# Nanobody design against a Bacillus ribosomal-protein-serine acetyltransferase

The target was ribosomal-protein-serine acetyltransferase from Bacillus, possibly a single domain of it.

Target sequence: MTFQHRIGNIGYWIGEDAQGQGIVTKTVKCMTFAFAPEVDGFEIFCPVGHVRSERVAMKAGFQLDPNYQPKPAAAFLLKRYIRKLNH

Starting nanobody (numbered sequentially, not by an antibody scheme): QVQLVESGGGLVQPGGSLRLSCAASGFTISTSLMGWFRQDPGKEREFVAALQGLVGVIAYADSVKGRFTISRDNAKNTLYLQMNNPKPEDTAVYYCARRVVTDTGGVLETETYWGQGTQVTVSS

The two are predicted to dock like this:
């Protein structure tokens, strides 16, 4: 059993228009495809209540991590979305 | 012809800072998928950070998140890696890269253009 995890942490900003959301989703998919050979998975942290950010993560194939607990010093309440890669 | 030229490497003490630069030519970084990688001799190249300039999507390896910052200057066509609070394990040759993802008939392929690298040494 391997305990290695090389996780890419993805961040993004979504503009107010609907076109911005679709382009961000496509870009996240493209980035995960392009950098898959060098990582074991990706993660996205979305602020609670940031529906557009969560929608991007879900459309890009990420799943909500139900076991994630926010860090005690966190400035915001966050949800963690993860996508593990099968190499 | 695509060229990537890294600079700014050198010796840095733990807890200090260093900024790497990657001057790009033959393409525009403002619309490109760019990355930083690092490698020790005899080991596989390790992902450090990536930026898609057009829409501002950024990725960091867990090992550098919160310490390193990828950024760009579109007017200078230059990519940066700001290395804050470096650790001895960050010692490596750092490479700038451009990745091109193409869709040919539904098949995605990746082509990568590499710089020649710049050495970063964090004293123990």
């Amino acid at each position: 059993m391997t305990f290695q995890h090389r996780i890419g942490n993805i961040g993004y900003w979504i503009g107010e228009d609907a076109q911005g959301q679709g382009i961000v989703t496509k870009t996240v998919k493209c980035m995960t495809f392009a950098f898959a050979p060098e990582v074991d998975g990706f993660e996205i942290f979305c602020p609670v209540g940031h529906v557009r950010s969560e929608r991007v993560a879900m459309k890009a194939g990420f799943q909500l991590d139900p076991n994630y607990q926010p860090k005690p010093a966190a400035a915001f309440l966050l949800k963690r979305y993860i996508r593990k890669l099968n190499h | 012809q695509v060229q990537l030229v890294e600079s700014g490497g050198g010796l840095v003490q733990p807890g200090g800072s260093l900024r790497l630069s990657c001057a790009a030519s033959g393409f525009t970084i403002s619309t490109s998928l760019m990355g930083w990688f690092r490698q020790d001799p005899g080991k596989e190249r390790e992902f450090v950070a990536a930026l898609q300039g057009l829409v501002g999507v950024i990725a960091y390896a867990d090992s550098v998140k919160g310490r390193f910052t990828i950024s760009r200057d579109n007017a200078k066509n230059t990519l940066y890696l700001q290395m804050n609070n470096p650790k001895p394990e960050d010692t490596a040759v750092y490479y700038c890269a451009r990745r091109v993802v193409t869709d040919t008939g539904g098949v995605l392929e990746t082509e990568t253009y590499w710089g020649q690298g710049t050495q970063v040494t964090v004293s123990s």

All structures and outcomes here were computed predictions, and no binding was measured.

## 1. L51F

The binder's L51, in CDR2, only grazed the target's M31. The L51F candidate was predicted to bind about as well as the starting design and was not kept. The larger ring likewise made little contact with M31.

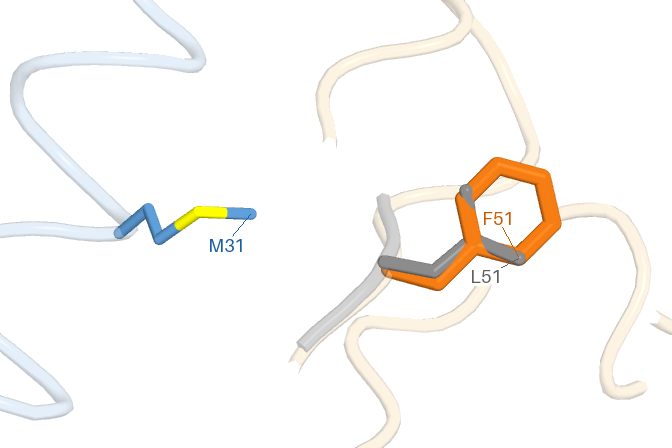
L51F near target M31, with the old side chain in gray, the new one in orange and the target's residues in blue. These views use one predicted model apiece and draw its polar contacts as dashes; the text counts only contacts that most of the models share.

## 2. L51V

L51V put a smaller, branched side chain at the same marginal contact with target M31. It outperformed the starting design in silico and became the best design so far.

V51 still hardly reached M31, so the benefit was probably indirect. Binder F47 gained contact with target E38, and binder Q52 met target C30 and hydrogen-bonded to the M31 backbone. Contacts from binder A50 to target M31 and binder R99 to target A34 were lost.

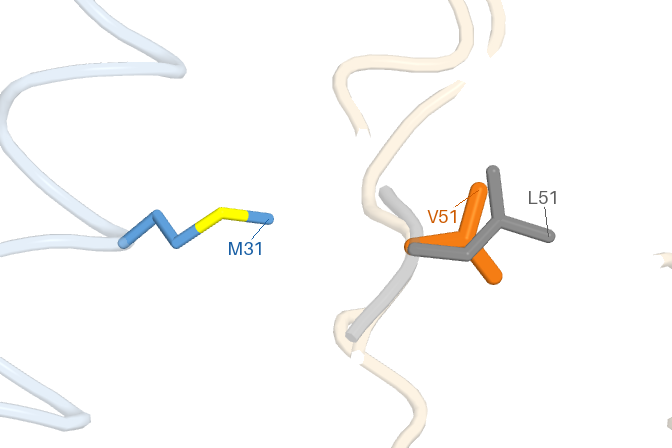
L51V beside target M31.

## 3. R99F

In CDR3, binder R99 hydrogen-bonded to the backbone of target A34, lay against F35 and formed a salt bridge with E38. R99F was a far poorer predicted binder and was dropped. No reliable pose emerged, plausibly because phenylalanine offers neither a positive charge nor a side-chain hydrogen-bond donor.

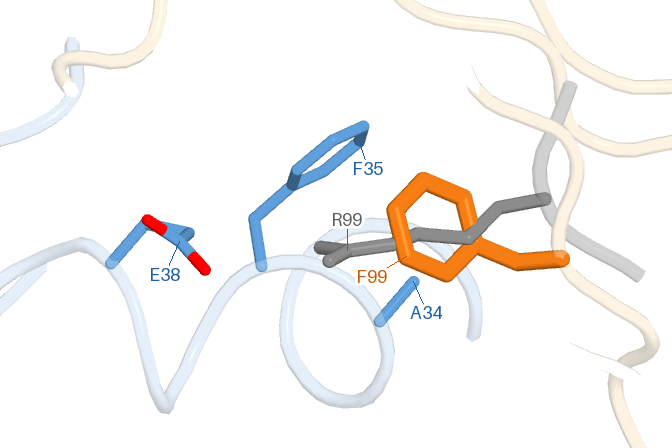
R99F with target A34, F35 and E38.

## 4. R99Y

R99Y replaced the same arginine, the partner of target A34, F35 and E38, with a ring bearing a hydroxyl. It was far inferior by the score and was set aside. The complex again could not be modelled with confidence, suggesting that a donor on a rigid, neutral ring could not replace a flexible cation.

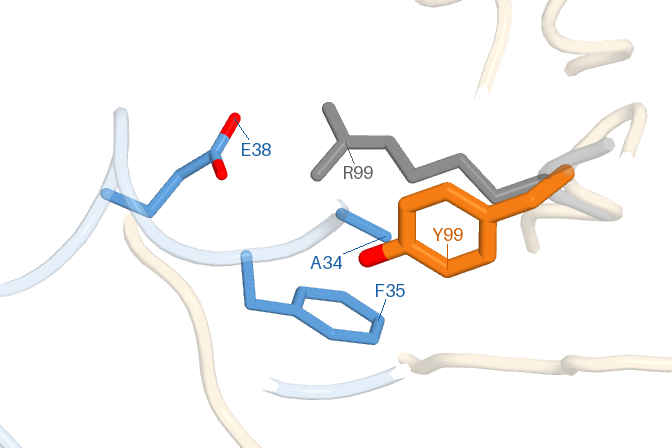
R99Y laid onto the earlier design's pose, with target A34, F35 and E38.

## 5. V57N

Binder V57, in CDR2, rested on the target's helical residues T27, V28 and M31. V57N was computed to be highly unfavorable and was not kept. Its placement on the target was uncertain. An amide on this largely nonpolar patch would probably shed water without finding replacement hydrogen bonds.

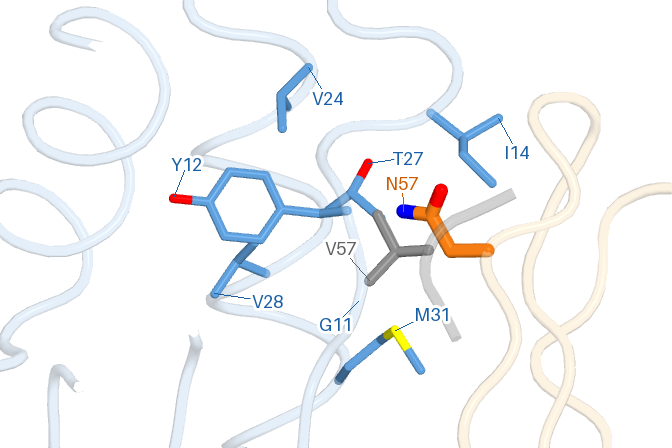
V57N among target residues including T27, V28 and M31.

## 6. I58W

Binder I58, in CDR2, made a backbone-to-backbone hydrogen bond with G11 on a target strand. The I58W candidate was predicted to bind better and became the best design so far, carrying V51 with it.

W58 kept that bond and laid its side chain over target G11, Y12 and W13. Glycine leaves room for a broad ring, which probably let the indole cover the strand and reach its aromatic residues. Binder G56 also gained a backbone hydrogen bond with target W13, and binder L33 and R99 picked up target M31 and A34, respectively. The F47 and Q52 contacts that had come with L51V disappeared.

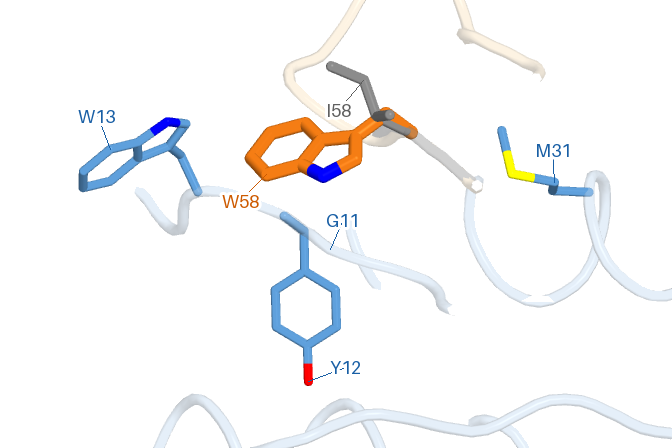
I58W with target G11, Y12, W13 and M31.

## 7. L108I

Binder L108, in CDR3, leaned on target F33. L108I underperformed in silico, so leucine stayed. Isoleucine also touched F33, and the contacts did not explain the difference.

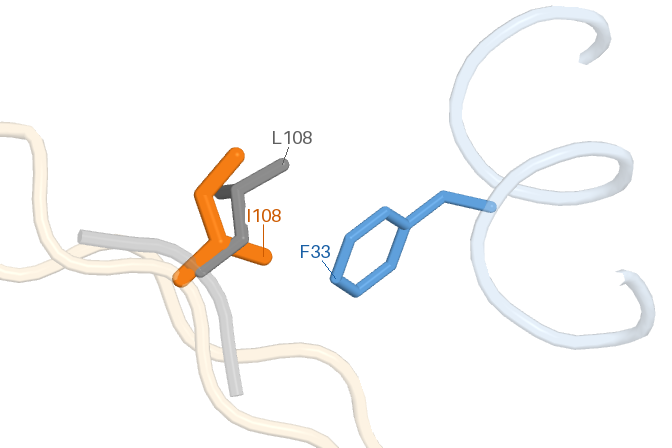
L108I next to target F33.

## 8. R99K

R99K exchanged one cation for another where binder R99 engaged target A34, F35 and E38. This candidate was superior by the score and took over as the best design so far.

K99 preserved the hydrogen bond, the packing and the salt bridge. New contacts joined binder A50, V55 and T110 to target M31, V24 and A34, respectively. The slimmer lysine may have let the surfaces settle closer while supplying the charge that phenylalanine and tyrosine lacked.

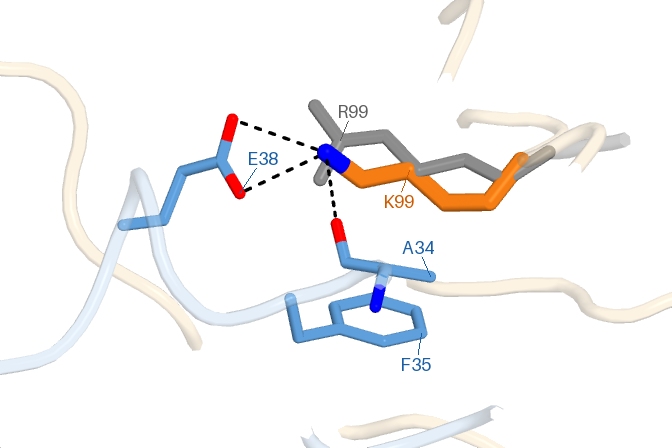
R99K with target A34, F35 and E38.

## 9. E109T

Binder E109, in CDR3, only brushed target F33. E109T was computed to be roughly neutral and was not adopted. Threonine was just as peripheral, so the charge here seemed to matter little.

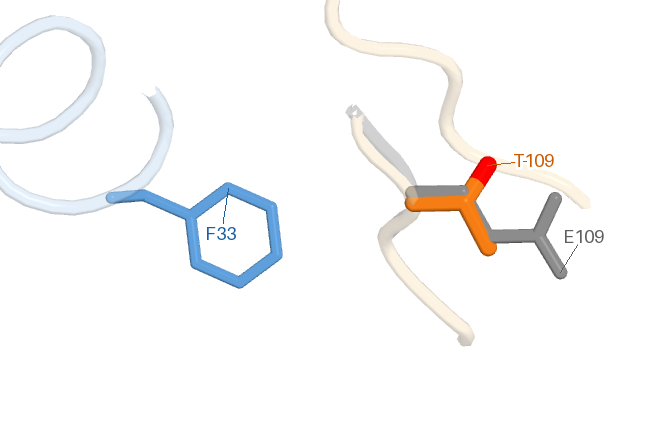
E109T near target F33.

## 10. G105N

Binder G105, in CDR3, had no persistent contact with the target. G105N performed about the same in silico, leaving the best design so far unchanged. Asparagine found no steady partner either.

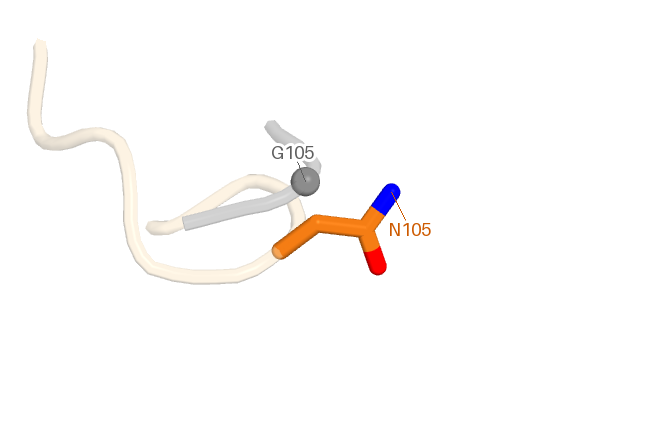
G105N, with no target residue close enough to be drawn.

## 11. G35K

The binder's G35, in CDR1, scarcely touched the target's F35. G35K was predicted to bind much worse and was discarded.

The lysine packed against target F35 and formed a salt bridge with E38, but the pose shifted. Binder L33 lost target M31, and binder F37 lost target F35 and E38. A long side chain probably did not fit in the space glycine had left, and the new ion pair did not make up for the disruption.

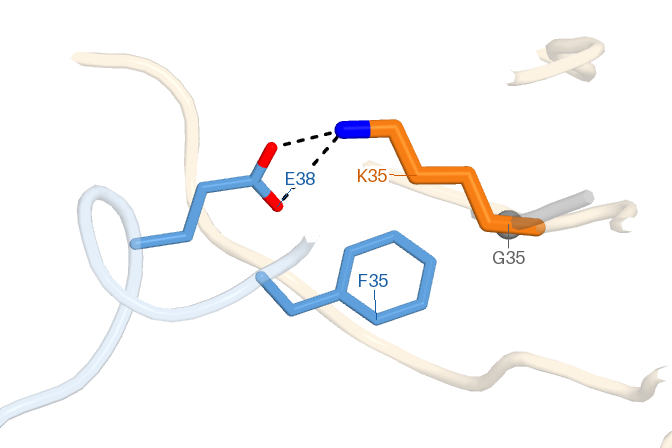
G35K with target F35 and E38.

## 12. G56F + A59Q + T110E

In CDR2, binder G56 shared a backbone hydrogen bond with target W13, and binder A59 sat against target I10. Binder T110, in CDR3, touched target A34. Together the mutations gave a much poorer predicted binder, and none was kept.

F56 lost the hydrogen bond and only skimmed target G11, Y12 and W13. Q59 reached target G8, N9, I10, M31 and F42, while E110 held no steady contact. Binder K65 gained a salt bridge to target E43, and binder V107 met target A34. However, binder E44 lost its salt bridge to target R6, and binder F47 and V55 left target V39 and T27, respectively. Crowding along the strand was a possible cause, but no single mutation could be blamed.

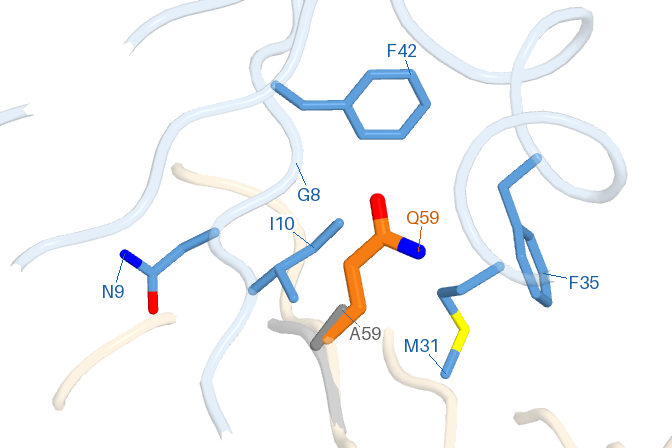
A59Q with target G8, N9, I10, M31, F35 and F42.

## 13. L33I + A50P + T110I

Binder L33 (CDR1) and A50 (CDR2) both lay against target M31 and F35, and binder T110 against target A34. The combination underperformed badly in silico and was dropped. No dependable pose was found. Proline may have distorted the binder's strand, or the isoleucines may have fitted poorly, but their effects could not be separated.

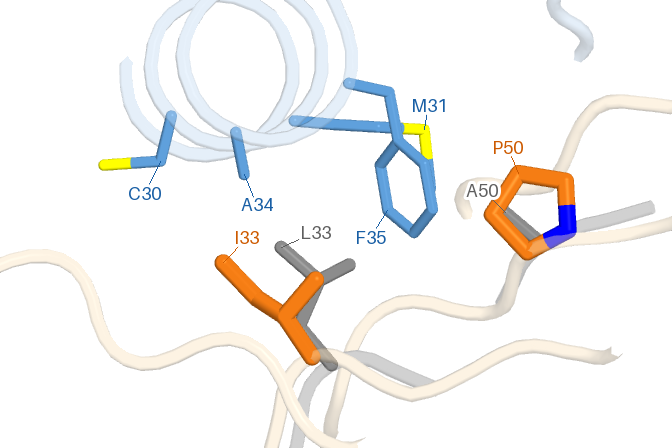
L33I and A50P with target C30, M31, A34 and F35.

## 14. W58A

In the best design so far, binder W58 covered target G11 and Y12 and hydrogen-bonded to G11 through its backbone. W58A was computed to be strongly unfavorable, and tryptophan stayed.

Alanine retained the hydrogen bond but lost the packing, and binder V57 lost target Y12. Together with I58W, this suggested that side-chain coverage of the strand mattered beyond the backbone pairing.

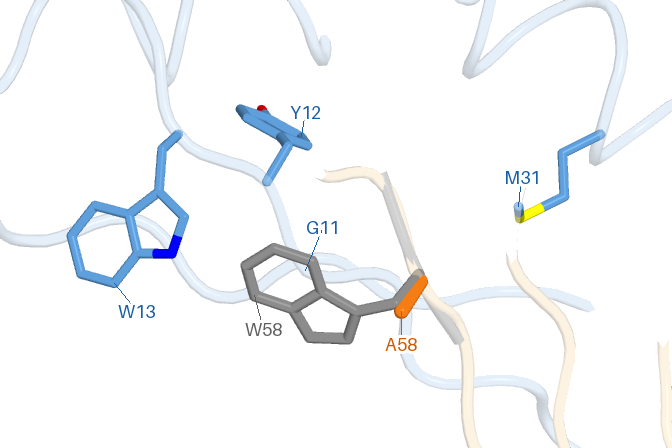
W58A with target G11, Y12, W13 and M31.

## 15. V57T

Binder V57 contacted target Y12, T27, V28 and M31. V57T, which swaps a methyl for a hydroxyl, was inferior by the score and was not kept.

T57 held the other contacts but lost V28, while binder A50 and V55 lost target M31 and V24, respectively. As with asparagine, polarity seemed to suit this patch poorly, though threonine's valine-like shape may have limited the cost.

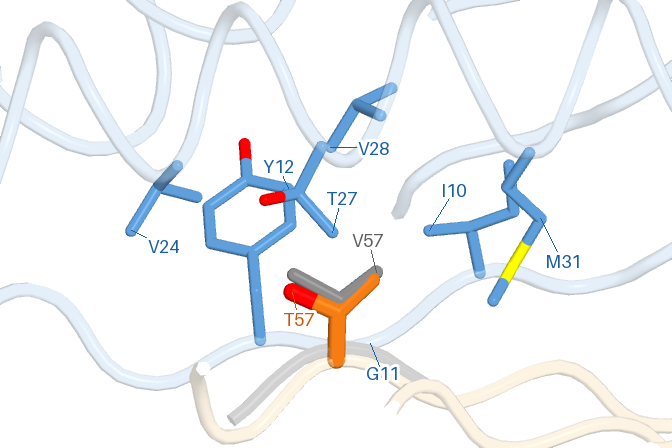
V57T among target residues including Y12, T27, V28 and M31.

## 16. T110S

T110S removed a methyl group from binder T110, which rested on target A34. The candidate was predicted to bind far worse and was set aside.

Serine made no lasting target contact, and binder L108 came away from target F33. Binder V57 and V107 gained target V24 and A34, evidently without compensating. The methyl may have helped seat CDR3 on the helix.

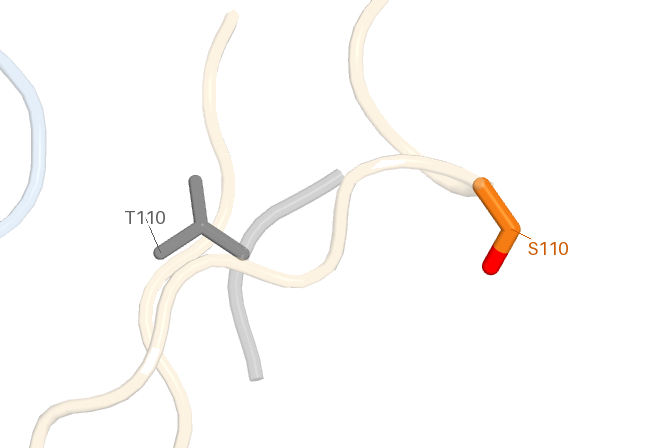
T110S, with the old binder laid onto the new pose and no target residue close enough to be drawn.

## 17. K99N

Binder K99 hydrogen-bonded to the target's A34 backbone, packed on A34 and F35, and paired with E38. K99N was far inferior by the score, so lysine remained. Like the aromatic replacements, it yielded no trustworthy pose. Asparagine is short and neutral, which again pointed to a need for both reach and positive charge.

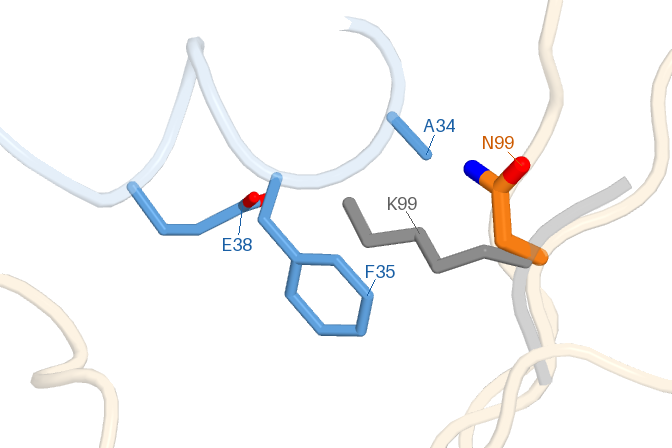
K99N laid onto the earlier design's pose, with target A34, F35 and E38.

## 18. V51L + V55A + E109T

Binder V51 and E109 lay at the fringes of target M31 and F33, respectively, while binder V55, in CDR2, touched target I23, V24 and T27. The combined candidate was a better predicted binder, and all three mutations were kept.

L51 and T109 remained marginal, A55 touched only T27, and binder V57 lost target Y12. These contacts did not explain the gain. E109T alone had been neutral and leucine had earlier done worse than valine at 51, which hinted at V55A, but that mutation was never tested alone.

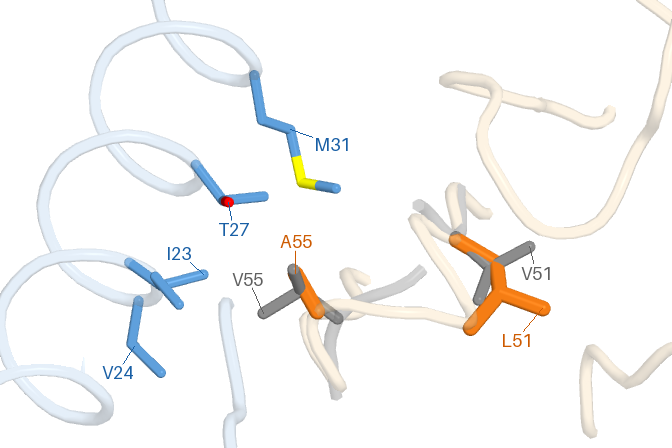
V55A and V51L with target I23, V24, T27 and M31.

## Final design

Candidate 18 was the best overall. It was predicted to bind far better than the starting design, with a confidently modelled interface. Position 51 had reverted to leucine, leaving V55A + I58W + R99K + E109T.

Final sequence: QVQLVESGGGLVQPGGSLRLSCAASGFTISTSLMGWFRQDPGKEREFVAALQGLAGVWAYADSVKGRFTISRDNAKNTLYLQMNNPKPEDTAVYYCARKVVTDTGGVLTTETYWGQGTQVTVSS

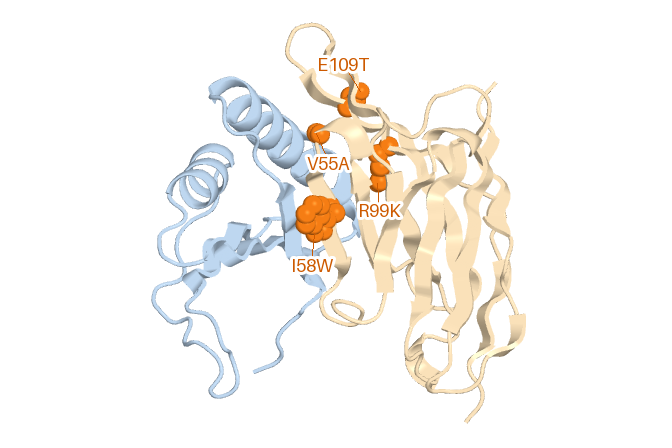
The whole final complex, with the target in pale blue, the binder in pale orange and side chains that differ from the start as orange spheres.

## What the predictions favored

Along the target's strand, the predictions favored backbone pairing of binder G56, W58, Y60 and D62 with target W13, G11, N9 and I7, respectively. Position 58 did best with a large aromatic side chain over target G11, Y12 and W13.

On the helical face, they favored nonpolar valine at binder 57, against target V24, T27, V28 and M31. Binder 99 needed a long cation reaching the target's A34 backbone and E38, with lysine ahead of arginine. Leucine at binder 108 suited target F33, and threonine at 110 suited target A34. Binder L33, F37, F47 and A50 surrounded target F35, although none was varied alone. Binder positions 51, 105 and 109 appeared tolerant, and alanine sufficed at 55.

The changes to avoid were neutral residues at binder 99, polar ones at 57, trimming 58 or 110, and a long side chain in place of G35. New contacts alone did not signal better predicted binding, particularly when existing packing was displaced.